# Variants of a minibinder against an actinomycete polyketide cyclase

The target was a polyketide cyclase from Actinomycetes.

Target sequence: MATISRTFTVAADLPRAVAYLRDFSNAEEWEPGTVSCDRLDAGEIRVGSTWHNASKLAGISTELIYELTEQAPDRLRFIGTNKTATSDDTMEFRAVGDGTEITYTAQITFNGAAKLADWPARLLFERVGGEVVDNLTGVLGKP

Starting binder sequence: QGFYDLSKEQQKEVLRLQRMYRQEGAELQRLLDAGDPANADLIDEKIYRIFSLVIQIEEILNQ

Here is the predicted structure of the unmutated complex.
Amino acid sequence: MATISRTFTVAADLPRAVAYLRDFSNAEEWEPGTVSCDRLDAGEIRVGSTWHNASKLAGISTELIYELTEQAPDRLRFIGTNKTATSDDTMEFRAVGDGTEITYTAQITFNGAAKLADWPARLLFERVGGEVVDNLTGVLGKP
Amino acid sequence: QGFYDLSKEQQKEVLRLQRMYRQEGAELQRLLDAGDPANADLIDEKIYRIFSLVIQIEEILNQ
Repeated sequence: MATISRTFTVAADLPRAVAYLRDFSNAEEWEPGTVSCDRLDAGEIRVGSTWHNASKLAGISTELIYELTEQAPDRLRFIGTNKTATSDDTMEFRAVGDGTEITYTAQITFNGAAKLADWPARLLFERVGGEVVDNLTGVLGKP
Repeated sequence: QGFYDLSKEQQKEVLRLQRMYRQEGAELQRLLDAGDPANADLIDEKIYRIFSLVIQIEEILNQ
């Protein structure tokens, strides 16, 4: 299992930050490597809403189905799954002045022989984590 | 398990890939311990190579 957490501040207020990240299709704008992140259900986004995420990093293509499993005024959680891995993504939001502090925590669990990926996945997360922060502060505003 | 169900050719390939995984991993750890920013691209290349090795091993074992 590989775990990474980042805490950073954006200029957008809490409702706007939550609304932006709740629409997981927006991962195309902030998640390095995401090729597409297309919603699968219809209507208002709610717990149980799902997205097909296609990503490519280092010439390696992966696909996951993400589900919004928790939605609160200050917290979101997405669970992404495929045959080899589960991604557990938690986003926590706290108002700071006129802006928002975001804590993004990702936990990746690999199945079977894919567990050999635990170490390189942690290193990759550490190296791309700054880009995630830069992209989100670009979209939601630098404090 | 899984490994002993493979053909001898597949077993040899898995062992070769595991050896490469250990070798690339040891070099990556050496680069990380050195902490030299000039090695950033090389570190990235080794991370990606190790991922490729894991995928190849997984593909053989899940046939």

All structures and outcomes described here were predicted by computation, and none was measured.

## p.Phe51Gly

The binder mutation p.Phe51Gly was strongly disfavored by the calculation. In the parent, Phe51 projected from helix 2 into a hydrophobic patch formed by target Ile60, Ala117, Pro120, Ala121 and Leu124. The variant could not be placed reliably, probably because glycine left this patch uncovered.

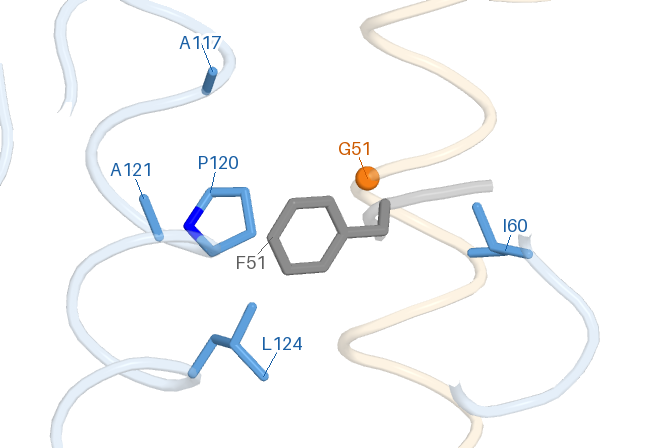
p.Phe51Gly, with the old side chain gray, the new residue orange, and target Ile60, Ala117, Pro120, Ala121 and Leu124 blue. Here and below, any dashes link polar atoms that lie close in one sampled model; the text goes by what most predictions agree on, which may be fewer bonds.

## p.Ile47Phe

With p.Ile47Phe in helix 2, the modelled interaction became much stronger, and this variant became the parent. Ile47 had touched target Pro120, Leu123 and Leu124; phenylalanine kept the leucines and reached Arg127 in place of Pro120. The larger ring may have covered this helical surface better.

Nearby, binder Tyr48 shifted from target Leu124 toward Gly59 and Ile60, and binder Phe51 gained target Ala58. Binder Leu28 and Val54 lost target Leu123 and Ala114, respectively.

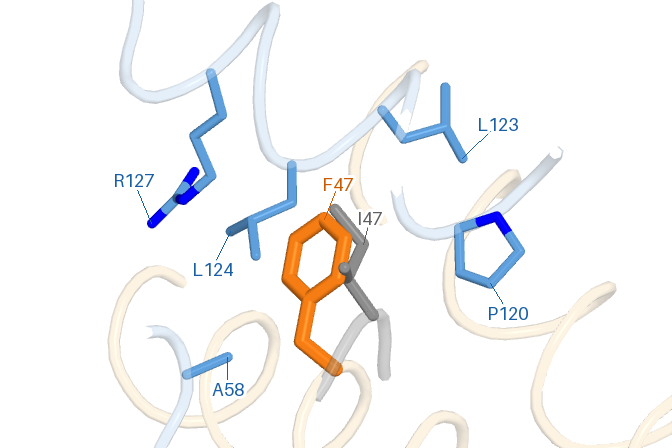
p.Ile47Phe with target Pro120, Leu123, Leu124 and Arg127.

## p.Ser52Val

The mutation p.Ser52Val was predicted to be harmless but offered no gain, and it was not kept. Serine and valine both only grazed target Ile60, suggesting that this helix 2 position was too peripheral for a small hydrophobic group to matter.

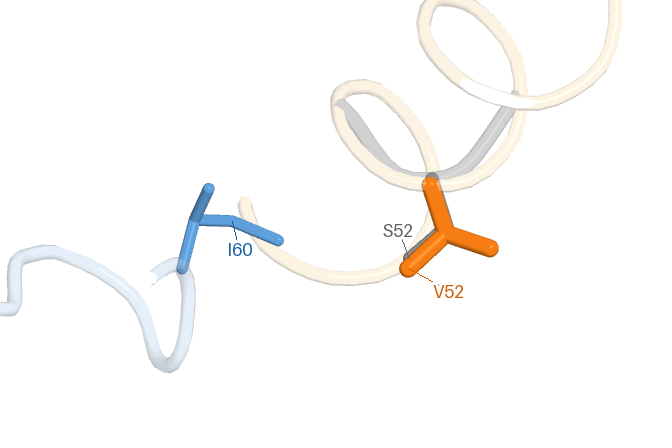
p.Ser52Val beside target Ile60.

## p.Leu61Tyr

Near the end of helix 2, p.Leu61Tyr was computed to be favorable and was carried forward. Tyrosine rested against target Ala113, as leucine had, and binder Val54 regained target Ala114. The broad ring may have seated this end of the binder better against the small alanines.

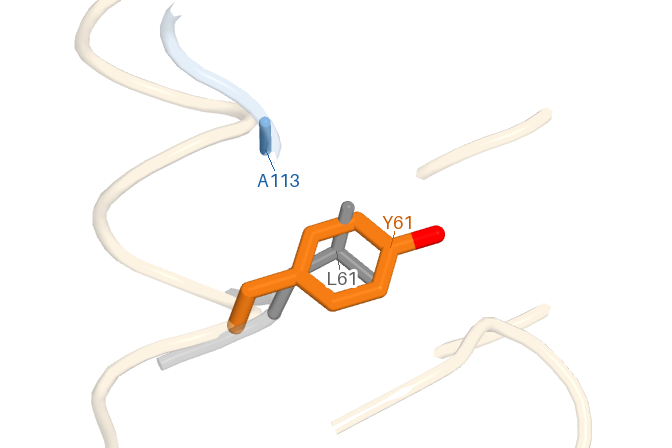
p.Leu61Tyr beside target Ala113.

## p.Ile43Tyr/p.Val54Trp

The helix 2 pair p.Ile43Tyr/p.Val54Trp was predicted to be severely damaging. Binder Ile43 had lain against target Arg127, and binder Val54 against target Ala114, Leu116 and Ala117. No dependable complex emerged with the bulkier residues. Crowding was a plausible cause, although neither mutation was tested alone.

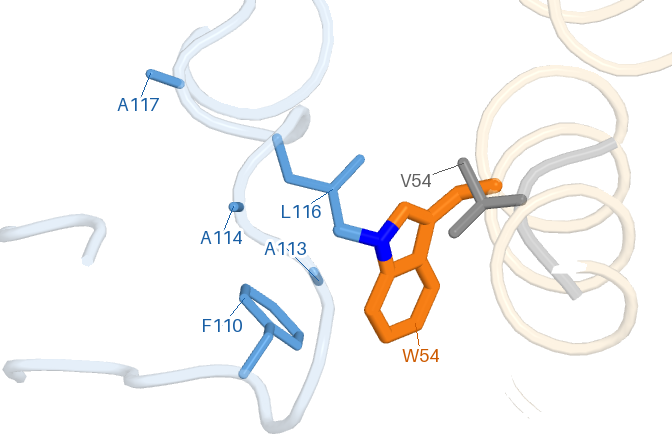
p.Val54Trp with target Ala113, Ala114, Leu116 and Ala117.

## p.Phe51Lys

The modelled interaction became far weaker with p.Phe51Lys. The parent's ring had bridged target Ala58 and Ile60 and the helical surface around Pro120, whereas the variant had no well-defined placement. Burying a charge in this nonpolar site was probably costly, as was losing the ring.

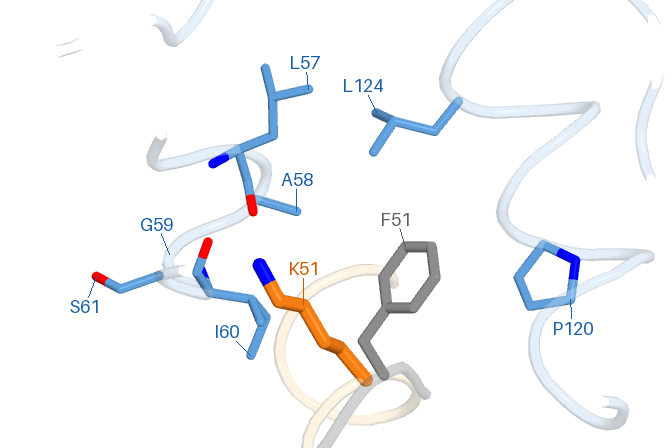
p.Phe51Lys overlaid on the parent's pose, with target Ala58, Ile60, Pro120 and Leu124.

## p.Ile43His

The calculation strongly disfavored p.Ile43His. Isoleucine had leaned on target Arg127, but histidine made no consistent target contact, and binder Phe47 also lost Arg127. An aliphatic residue here may have helped hold the long arginine side chain against the binder.

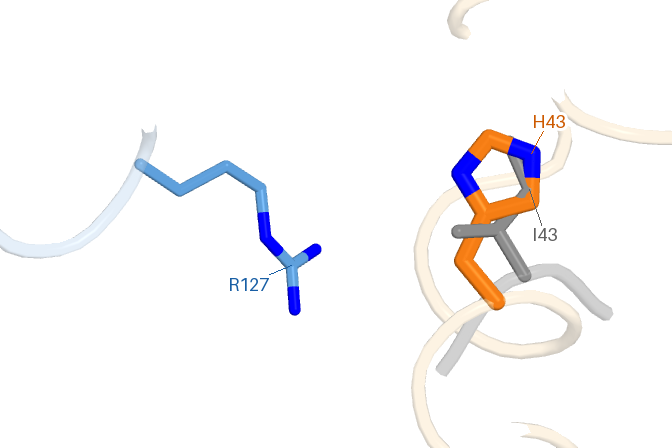
p.Ile43His with target Arg127.

## p.Leu28Phe

In helix 1, p.Leu28Phe was predicted to be very harmful. Leucine had contacted target Trp119, and with phenylalanine the binder's position became uncertain. Although also hydrophobic, the rigid ring may have been too large for the space beside the tryptophan.

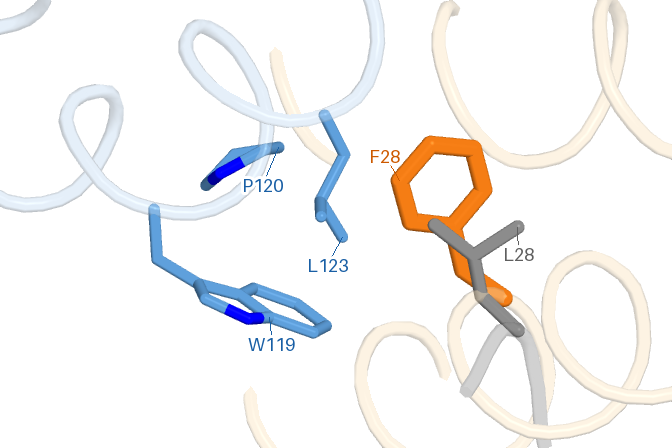
p.Leu28Phe with target Trp119, Pro120 and Leu123.

## p.Glu58Met

The helix 2 mutation p.Glu58Met was predicted to be tolerated, with too little change to replace the parent. Glutamate had touched target Ala114; methionine also reached Thr84 and Ala113. Binder Val54 meanwhile lost target Ala114, which may have offset the added contacts.

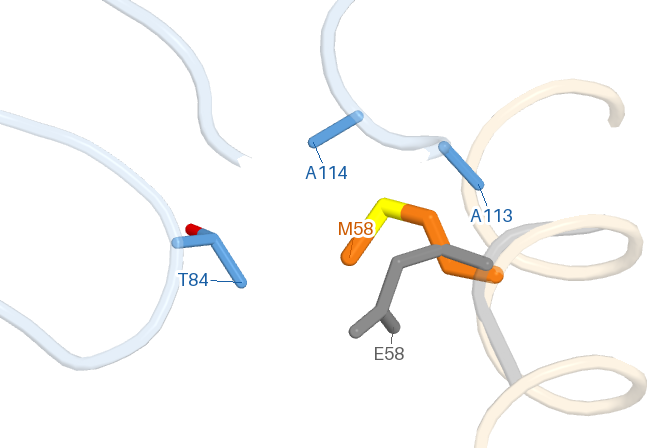
p.Glu58Met with target Thr84, Ala113 and Ala114.

## p.Phe51Val

The variant p.Phe51Val was computed to be highly unfavorable. It yielded no reliable arrangement on the target. Valine preserved hydrophobicity but was probably too short to span target Ile60 and Leu124 as phenylalanine had. Together with the glycine and lysine results, this suggested a need for both size and nonpolar character.

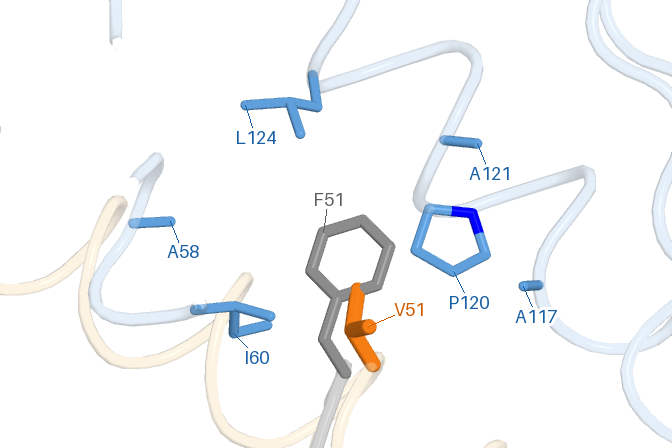
p.Phe51Val with target Ile60, Ala117, Pro120, Ala121 and Leu124.

## p.Leu28Tyr

With p.Leu28Tyr, the modelled interaction weakened greatly. The parent's leucine had met target Trp119, but the variant could not be positioned with confidence. Because phenylalanine had fared similarly, aromatic bulk was a likelier cause than the hydroxyl group.

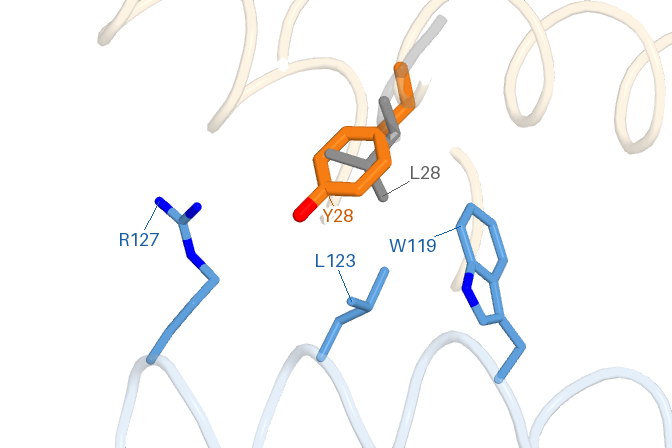
p.Leu28Tyr with target Trp119, Leu123 and Arg127.

## p.Asp44Leu

In helix 2, p.Asp44Leu was predicted to be highly damaging. Aspartate had formed a salt bridge with target Arg127, which leucine could not supply. No trustworthy complex was obtained, consistent with the charge pair helping to anchor the binder.

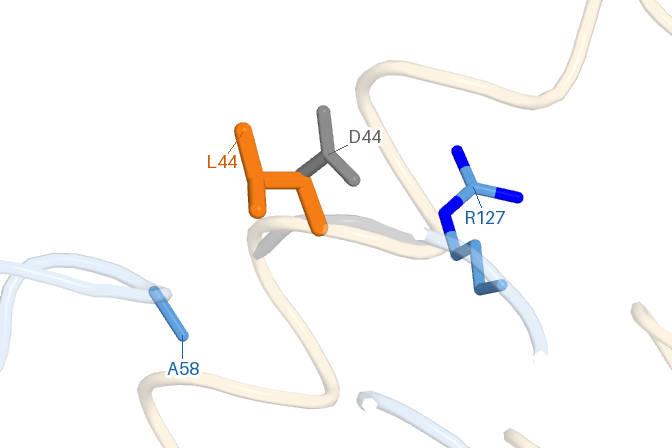
p.Asp44Leu overlaid on the parent's pose, with target Ala58 and Arg127.

## p.Gln1Asn

The calculation was indifferent to p.Gln1Asn, which was not retained. Neither amide made lasting contact with the target from the binder's N-terminal loop, so shortening the side chain presumably left the interface alone.

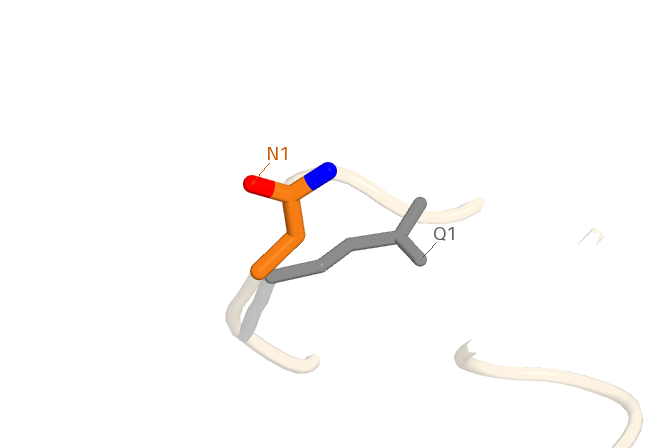
p.Gln1Asn, with no target residue near enough to be drawn.

## p.Phe47Val

The mutation p.Phe47Val was heavily disfavored by the calculation. Phenylalanine had covered target Leu123, Leu124 and Arg127, and with valine the binding mode was unresolved. The advantage of phenylalanine over both isoleucine and valine suggested that this site rewarded reach and a broad surface.

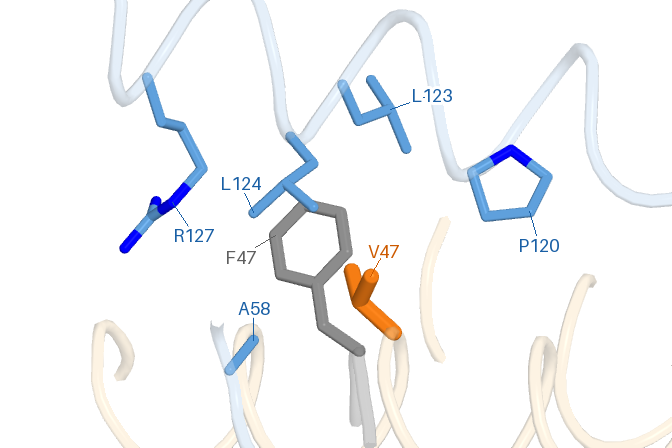
p.Phe47Val with target Pro120, Leu123, Leu124 and Arg127.

## p.Gln29Leu/p.Glu58Val

The pair p.Gln29Leu/p.Glu58Val was predicted to be advantageous, and this variant became the parent. In helix 1, Gln29 had only brushed target Trp119 and Leu123, whereas leucine settled against Trp119. In helix 2, Val58 kept glutamate's contact with target Ala114 and added Ala113. Binder Tyr21 gained packing and a hydrogen bond with target Trp119, and binder Phe47 reached target Pro120.

Both mutations matched nonpolar side chains to nonpolar surfaces, but their contributions could not be separated. The neutral result for Met58 suggested that hydrophobicity alone was not enough at that position.

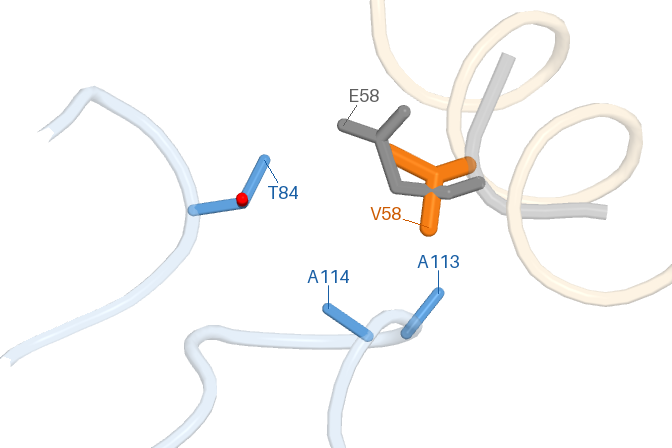
p.Glu58Val with target Thr84, Ala113 and Ala114.

## p.Leu29Ile/p.Ile50Tyr

The combination p.Leu29Ile/p.Ile50Tyr was computed to be very unfavorable. Residue 29 still touched target Trp119, and residue 50, in helix 2, still touched target Pro120. However, binder Tyr21 and Leu28 lost their contacts with target Trp119, including the hydrogen bond, while binder Leu28 and Leu32 gained target Leu123. Either mutation might have shifted helix 1 along the target.

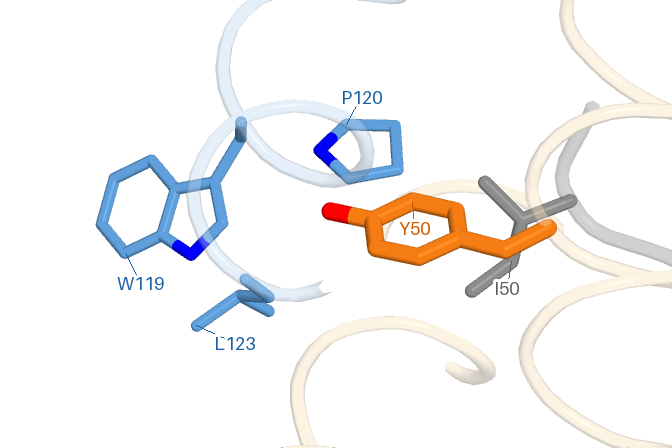
p.Ile50Tyr with target Trp119, Pro120 and Leu123.

## p.Ala40Asp

The modelled interaction was essentially unchanged by p.Ala40Asp in helix 2, so the parent was kept. Alanine had scarcely reached target Arg127, whereas aspartate formed a salt bridge and a backbone hydrogen bond with it. These contacts did not explain the absence of a gain, though binder Asp44 already paired with that charge.

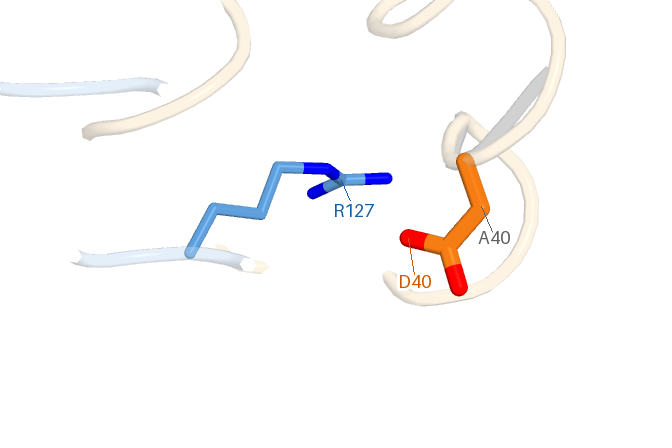
p.Ala40Asp beside target Arg127.

## p.Ser52Phe/p.Tyr61Gly

Together, p.Ser52Phe/p.Tyr61Gly were predicted to be severely harmful. Binder Ser52 had skimmed target Ile60, and binder Tyr61 had covered target Ala113; the variant lacked a credible placement. Glycine removed a ring and may have loosened the helix, while phenylalanine may have crowded the interface edge. Neither effect was isolated.

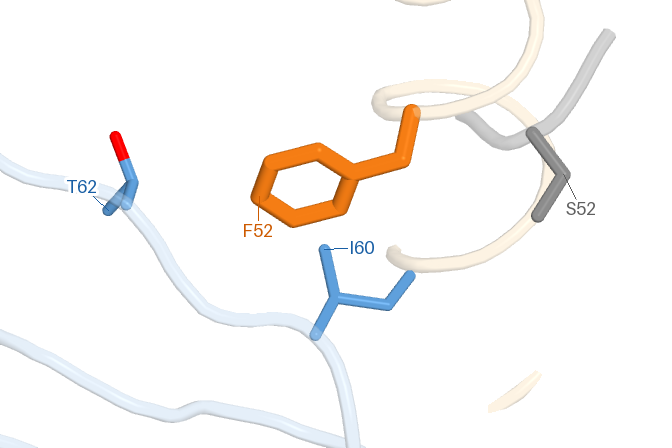
p.Ser52Phe with target Ile60 and Thr62.

## Final design and target preferences

The best design carried p.Gln29Leu/p.Ile47Phe/p.Glu58Val/p.Leu61Tyr. It was strongly favored over the start by the calculation, and its interface was predicted with confidence.

Final binder sequence: QGFYDLSKEQQKEVLRLQRMYRQEGAELLRLLDAGDPANADLIDEKFYRIFSLVIQIVEIYNQ

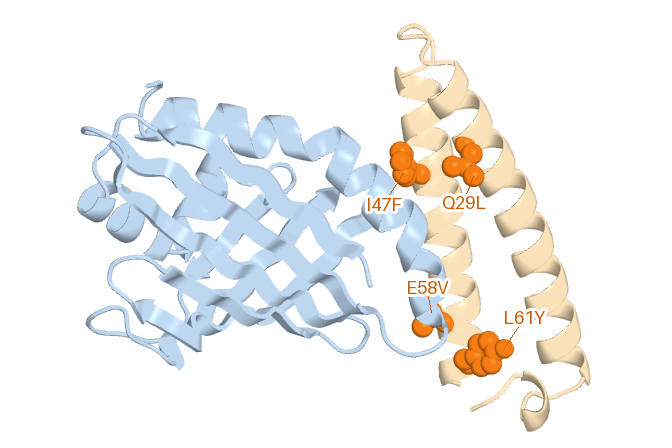
The final complex, with the target pale blue, the binder pale orange and the side chains that differ from the start as orange spheres.

The predictions favored a largely hydrophobic binder face centered on large nonpolar rings: Phe51 between target Ile60 and the helix bearing Ala117 to Leu124, and Phe47 across target Pro120, Leu123, Leu124 and Arg127. Target Arg127 was best served by an acidic Asp44 and an aliphatic Ile43 on the binder. Around target Trp119, the favored design placed Tyr21, Leu28 and Leu29, and near target Ala113 and Ala114 it placed compact valines at 54 and 58 and a tyrosine at 61.

The predictions argued against small or charged residues at binder position 51, smaller branched residues at 47, aromatic rings at 28, histidine at 43 and loss of the acid at 44. Tyr43, Trp54, Ile29, Tyr50, Phe52 and Gly61 were tested only in disfavored pairs and so remained suspect. Extra contacts alone, as with Asp40 or Met58, brought no computed benefit.